The site on this putative quinol monooxygenase from Alteromonadaceae poses a mixed chemical problem. Hydrophobic side chains on its strands and helices lie among acids, bases and amides, so a binder has to cover nonpolar surface without leaving polar groups unpartnered. The binder here is an antibody Fv, numbered sequentially along each chain. All structures and changes in binding are computed, and none is measured.

Target: GRSDAFTRGGFAIMPHATAPLSLMLYVVEKEVSLKKIILSGYIDVPNDQIKLVKSALPKHIELTQQENGCLTFKVTQRTNEPNIFDVYEEFVDKEAFEKHQKRVSNSDWGIASKNALRHYVITEV

Starting Fv: VH: QVQLQQPGAELVMPGASVKLSCKASGYTFTNSFMHWVKQRPGEGLEWIGEINPRRGRRNDNQKFKGKATLTVDKSSSTAYMQLSSLTSEDSAVYYCARSDPPPLFAVIMDYWGQGTSVTVSS VL: DIQMTQSPSSLSASLGGKVTITCKASQDFLYQLAWYQHKPGKGPRLLIHYTDKLQPGIPSRFSGSGSGRDYSFSISNLEPVDIATYYCLQSGRGITFGAGTKLELK

The two are predicted to dock like this:
């Protein structure tokens, strides 16, 4: 897999909604050879553990952004639902995503957030 | 040891409502989603919905909106599903099942109850 | 919403043999597919999650594979205890069961 994840910090946008069908099929076939993993959703943290999770979050973000293959990593606490943290993650391929998950499960973040309920959707692009 | 205890059977009249229970033990009730699943005689499994036991927030299969209402009682570690306006189409076995959010995602419905057989008859 | 087409609806196989069951989705999703065994009078039993991860205590003669829209489940060295109905479940885009496959030994 190509490692250009380090040059992109945002969502991949599919080209041209107005392109002819044959051109769109050609473009999709070329881009599908690079299958990024996108995880989006939120976690629901127990009210009495919000402070603990917030304190572990900056380091978690830092460590994740340093991972080879992490393209985007955003975690944002909701202002009107302080126990809910919205999550958006983008990784260059499945291997990078699974290495991330393995690291997180044994990390300080994994420990701090072990009681969070996770509502995720995971796709390939 | 994870257990989800459901009553074995309920006999109910058409047009009535019934409230099915699922009592959880062996884990922290509020750390796992609870799901409900329907199986009519001779048919497959059909997902009804899920509930976040911490907040009571539901995610329901659109087919069952207006038919099934999911609730929890945190103090007794019990999930409930109320079925309303019962008809013969509601005669089925109803299962509860929990989802444990593991370090790797997507371990859904890893432990199940034994099911409650609901029979709707006059 | 994703539709899951599970094939075949039923099958017969010999002791010691191998069977393969497939589930095809109407849309792509990422590996969030599970396989359940269901015997009459009991709750379903999770066998495999995340396409190919065996649950603790499940024999290695059960296996899963797949990606995108196409997923497979196999049982090798069939035993009498394997008589059951098997279901796939996708949880990547909502939650949808396949229609089930009834396995009989012959």

At the start, heavy-chain CDR-H1 and CDR-H2 face target D44, N115 and L117, while CDR-H3 and light-chain CDR-L1 meet the helix bearing F97 and the strand bearing I122. Each variant is compared with its parent, the best design so far.

## Variant 1: heavy-chain 31, 33 and 52

Under the heavy-chain swaps N to S at position 31, F to L at 33 and N to S at 52, the interface is predicted to weaken. In the parent, heavy-chain N31 and N52 hydrogen-bond to target N115 and D44, and F33 rests on target L117 and H119. The smaller replacements may fall short of these partners, but the variant has no reliable pose to confirm that.

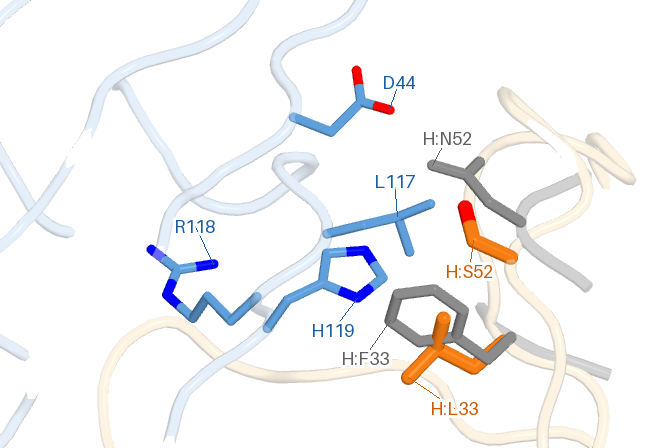
Heavy-chain F to L at 33 and N to S at 52 near target D44, L117 and H119, with old side chains gray, new ones orange and target residues blue. In every panel, a dashed line is a polar contact in that particular model; the text follows the consensus of the predictions, so the two can differ.

## Variant 2: heavy-chain 52, light-chain 92

With heavy-chain N to F at position 52 and light-chain G to R at 92, the variant is expected to bind less tightly than the parent. Phenylalanine cannot supply the hydrogen bond to target D44, and arginine adds bulk where glycine only grazes target V121. Either could matter, since the placement is uncertain.

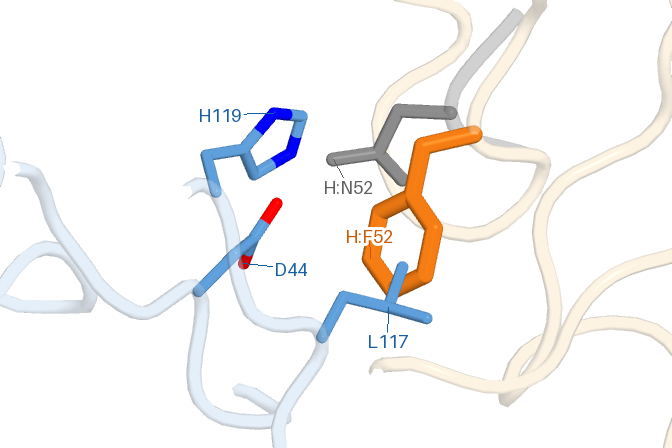
Heavy-chain N to F at 52, overlaid on the parent's pose near target D44, L117 and H119.

## Variant 3: heavy-chain 52 and 55

Against the parent, heavy-chain N to Y at position 52 with R to N at 55 loses on predicted affinity. The parent's R55 lies against target D44 and hydrogen-bonds to N83; the variant's contacts cannot be assigned. Small and aromatic replacements at heavy-chain 52 both accompany losses, suggesting that asparagine suits target D44, though it is never swapped alone.

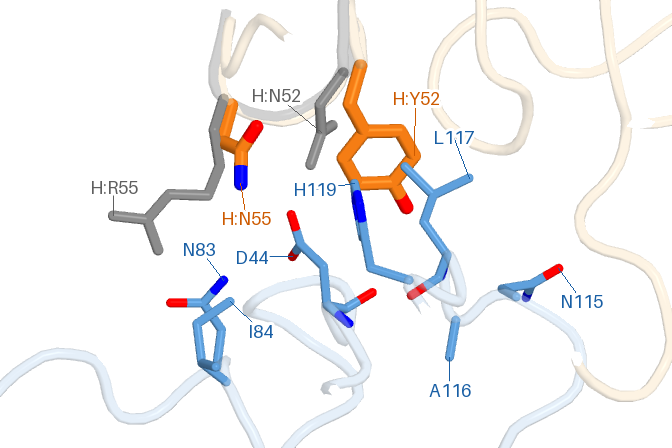
Heavy-chain N to Y at 52 and R to N at 55, overlaid on the parent's pose near target D44, N83 and L117.

## Variant 4: heavy-chain 33, light-chain 95

My read on heavy-chain F to Y at position 33 with light-chain I to D at 95 is a predicted gain in affinity. The tyrosine keeps a ring against target L117 but gives up the packing on H119. Light-chain 95 has no persistent target contact before or after, so the contacts do not explain the gain. Both swaps carry forward.

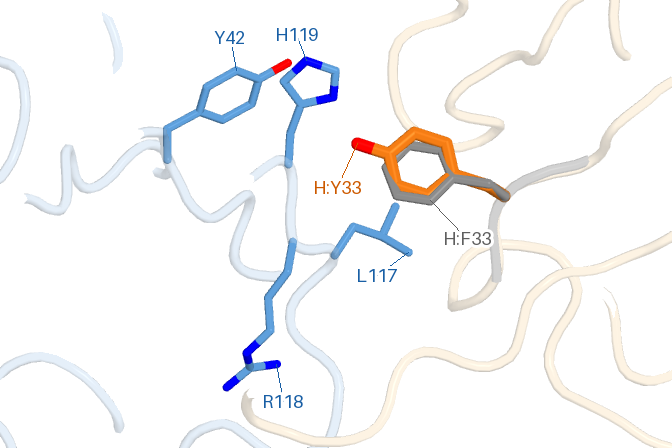
Heavy-chain F to Y at 33 beside target Y42, L117, R118 and H119.

## Variant 5: heavy-chain 103 and 107, light-chain 30

Following heavy-chain P to I at position 103, heavy-chain V to E at 107 and light-chain L to I at 30, computed affinity increases. Where proline only brushes target R118, isoleucine packs against it and S105 and forms a backbone hydrogen bond to R118. Freeing the backbone NH, which proline lacks, may allow this. Heavy-chain E107 comes lightly into reach of target H119.

The pose moves: light-chain I30 trades target I37 and F97 for K94 and T123, while light-chain Y31 picks up target F97 and a hydrogen bond to E98. No single swap can take the credit, and all three enter the parent.

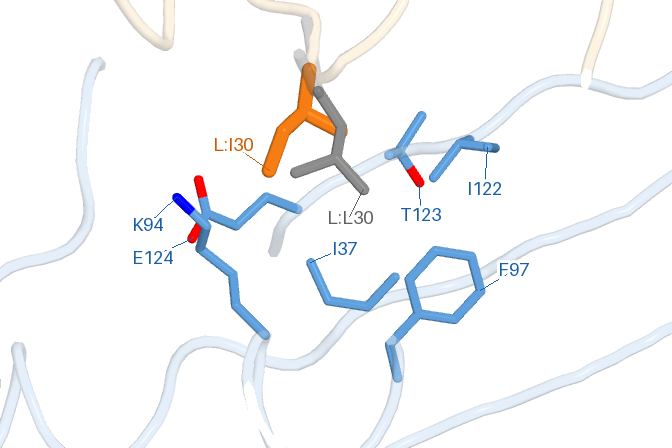
Light-chain L to I at 30 among target I37, K94, F97, I122, T123 and E124.

## Variant 6: heavy-chain 105, light-chain 32

Heavy-chain F to Y at position 105 with light-chain Q to F at 32 is expected to weaken the complex greatly. The parent's F105 sits against target F97, Q101 and I122, where an added hydroxyl might be buried without a partner. Light-chain Q32 hydrogen-bonds to the target's I122 backbone, which a phenyl ring cannot do. Without a dependable pose, both explanations remain tentative.

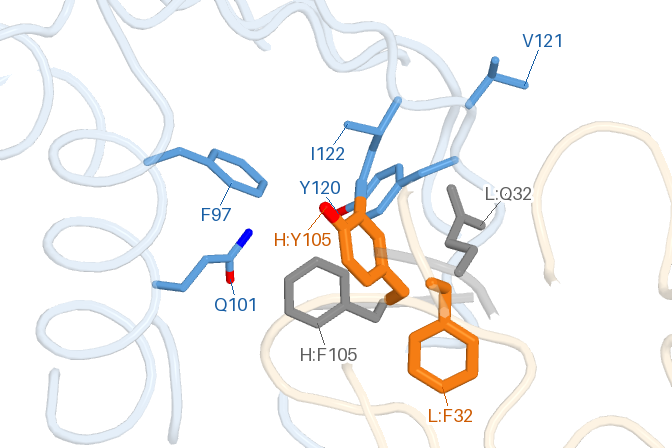
Heavy-chain F to Y at 105 and light-chain Q to F at 32 near target F97, Q101 and I122.

## Variant 7: heavy-chain 54, 103 and 104

Under heavy-chain R to L at position 54, I to Q at 103 and L to W at 104, the modelled interface becomes much weaker. The arginine forms a salt bridge with target D44, hydrogen-bonds to the D44 and N115 backbones, and packs on P46 and L117. Leucine retains only P46. The new glutamine exchanges target R118 for a bond to the G110 backbone, and tryptophan keeps target Q101 but loses V104. The lost polar network is a plausible cause, though not an isolated one.

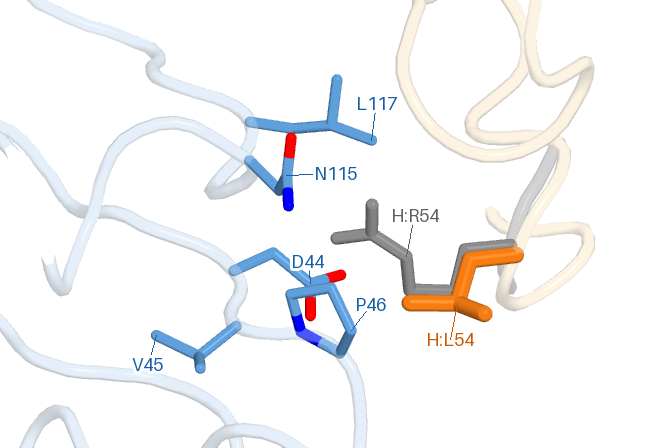
Heavy-chain R to L at 54 beside target D44, P46, N115 and L117.

## Variant 8: heavy-chain 54 and 104

The variant with heavy-chain R to H at position 54 and L to V at 104 is predicted to bind less tightly than the parent. Histidine contacts target P46 and N47 but leaves D44 and N115, and heavy-chain N31 also loses its bond to target N115. Valine keeps target Q101 and V104 and adds S105. The new contacts apparently do not replace what arginine's long, charged side chain provides.

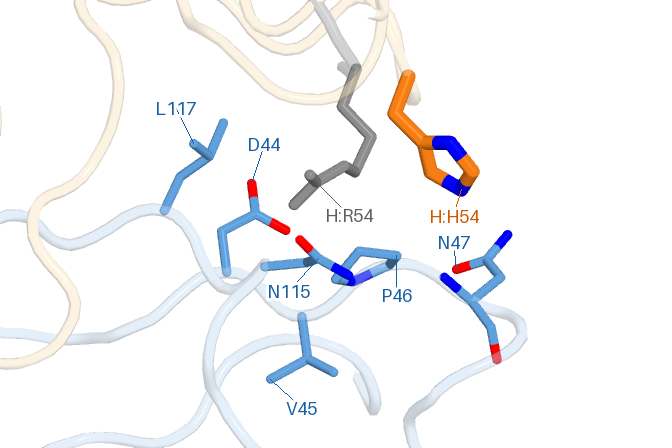
Heavy-chain R to H at 54 near target D44, P46, N47 and N115.

## Variant 9: heavy-chain 101 and 103

Against the parent, heavy-chain P to S at position 101 with I to G at 103 wins by a wide margin on predicted affinity. Serine just reaches target R118, where proline has no steady contact, while glycine gives up isoleucine's hold on that residue. The notable change is next door: heavy-chain L104 now packs on target G110 and R118 and takes over the backbone hydrogen bond to R118. A more flexible loop plausibly lets the leucine settle there. Both swaps are kept.

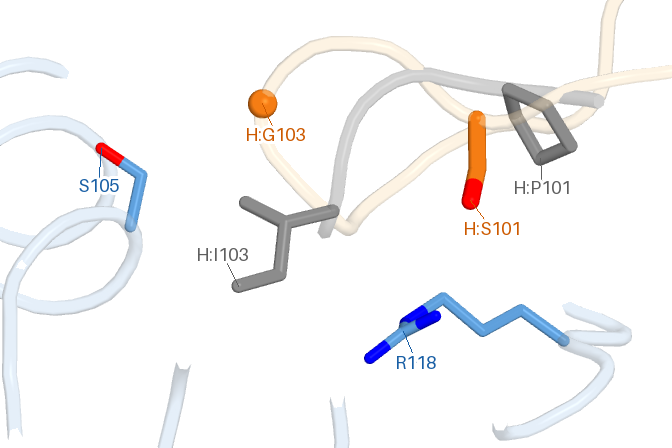
Heavy-chain P to S at 101 and I to G at 103 near target S105 and R118, with the parent overlaid on the new pose.

## Variant 10: heavy-chain 105, light-chain 31

For heavy-chain F to Q at position 105 with light-chain Y to K at 31, my read is a large predicted loss. Glutamine hydrogen-bonds to target Q101 but abandons I122. Lysine forms a salt bridge with target E98 but gives up tyrosine's packing on K94, F97 and I122. The pose shifts, bringing light-chain D28 close to the like-charged target E124. Polar bonds seem poor compensation for uncovering this hydrophobic patch.

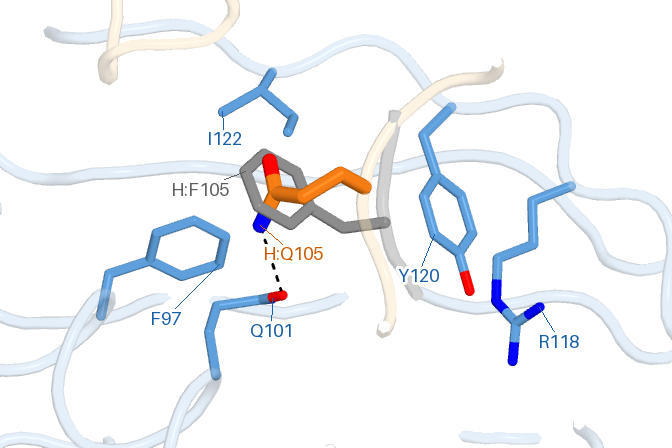
Heavy-chain F to Q at 105 near target F97, Q101 and I122.

## Variant 11: heavy-chain 54, 103 and 107

Following heavy-chain R to Y at position 54, G to F at 103 and E to Y at 107, computed affinity falls sharply. Like histidine, tyrosine at 54 reaches target P46 and N47 and loses the D44 and N115 backbones. The phenylalanine finds no lasting contact. In the parent, heavy-chain E107 packs on target R118 and hydrogen-bonds to its backbone, whereas tyrosine only skims it. The added rings thus appear to cost polar bonds while covering little.

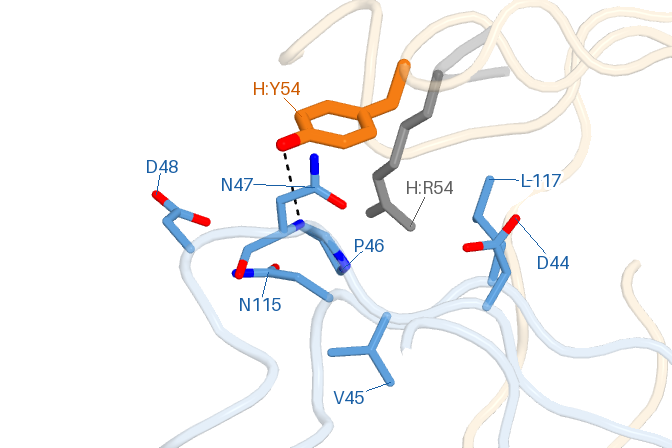
Heavy-chain R to Y at 54 near target D44, P46, N47 and N115.

## Variant 12: heavy-chain 104, light-chain 32 and 92

Heavy-chain L to V at position 104, with light-chain Q to N at 32 and G to N at 92, is expected to weaken the complex. Valine touches target Q101 and R118 but loses G110, K114 and the backbone bond to R118. Light-chain N32 loses glutamine's bonds to the target's Y120 and I122 backbones, although light-chain N92 picks up the latter and packs on V121. Shorter reach at 104 and 32 may be responsible.

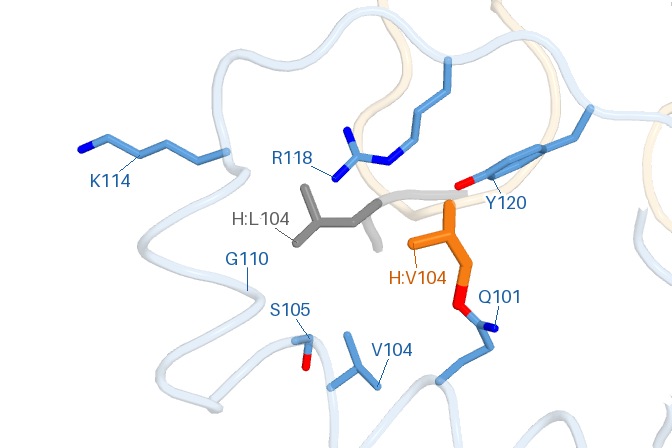
Heavy-chain L to V at 104 among target Q101, G110, K114 and R118.

## Variant 13: heavy-chain 104 and 107

Under heavy-chain L to G at position 104 and E to I at 107, the predicted interface is far weaker. Both parent residues hold target R118, and neither replacement maintains any target contact. The pose changes, and light-chain I30 loses target K94, I122 and T123. This suggests that the CDR-H3 grip helps position the light chain too.

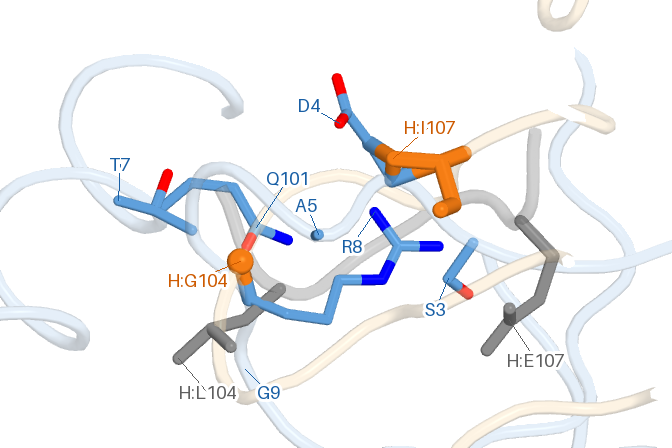
Heavy-chain L to G at 104 and E to I at 107, with the parent overlaid on the new pose and target S3, D4, R8 and Q101 among the residues drawn.

## Variant 14: heavy-chain 55, light-chain 28

With heavy-chain R to S at position 55 and light-chain D to N at 28, the variant is predicted to bind more tightly than the parent. Serine barely meets target D44, surrendering arginine's salt bridge there, its packing on N83 and its hydrogen bonds to V45 and N47. The asparagine lightly touches target T123 and now E124.

These contacts do not account for a gain. Removing a negative charge near target E124 may help, and heavy-chain R55 may be dispensable because R54 and R57 also serve target D44. Both swaps carry forward.

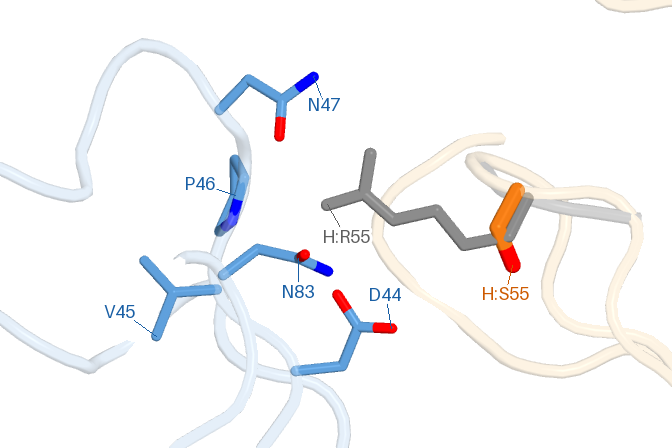
Heavy-chain R to S at 55 near target D44, V45, N47 and N83.

## Variant 15: heavy-chain 57, 104 and 106

Against the parent, heavy-chain R to I at position 57, L to Y at 104 and A to L at 106 roughly ties on predicted affinity. Isoleucine loses the salt bridges to target D44 and E81. Tyrosine preserves target G110, K114 and the backbone bond to R118, and leucine packs on target Y120 and I122, which alanine only grazes. Added packing may offset lost polar contacts. The parent stays.

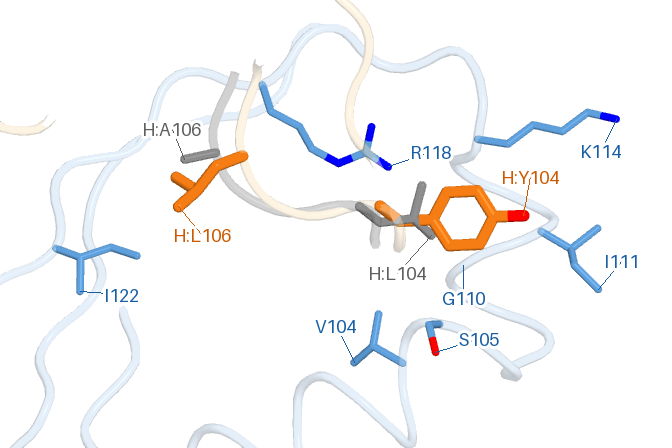
Heavy-chain L to Y at 104 and A to L at 106 near target G110, K114, R118 and I122.

## The resulting design

Variant 14 is the best overall, with a confidently modelled interface and much stronger predicted binding than the start. It carries heavy-chain Y33, S55, S101, G103 and E107, and light-chain N28, I30 and D95.

Final Fv: VH: QVQLQQPGAELVMPGASVKLSCKASGYTFTNSYMHWVKQRPGEGLEWIGEINPRSGRRNDNQKFKGKATLTVDKSSSTAYMQLSSLTSEDSAVYYCARSDSPGLFAEIMDYWGQGTSVTVSS VL: DIQMTQSPSSLSASLGGKVTITCKASQNFIYQLAWYQHKPGKGPRLLIHYTDKLQPGIPSRFSGSGSGRDYSFSISNLEPVDIATYYCLQSGRGDTFGAGTKLELK

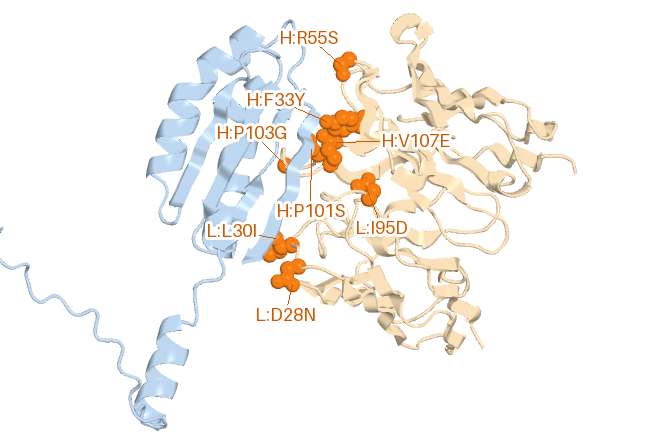
The final complex, with the target pale blue, the binder pale orange and side chains that differ from the start as orange spheres.

## What this target wants

Because the swaps come in groups, preferences at single positions are inferences. Around target D44 and N115, the predictions favor hydrogen-bond donors: heavy-chain N31, N52 and especially R54, with Y33 against target L117. Heavy-chain 55 can be small.

At target R118, they favor heavy-chain S101 and G103 in a flexible loop, E107, and a side chain at 104 that reaches target G110 and K114. Leucine does this, and tyrosine appears tolerated.

Over target F97 and I122, they favor the rings of heavy-chain F105 and light-chain Y31. Light-chain I30 and Q32 add packing and hydrogen bonds to the target strand's backbone.

The predictions argue against replacing heavy-chain N52 or R54, shortening heavy-chain 104 or light-chain 32, putting hydrophobic bulk at heavy-chain 107, and trading the aromatic cover on target F97 and I122 for polar side chains. An acid near target E124 may also be worth avoiding.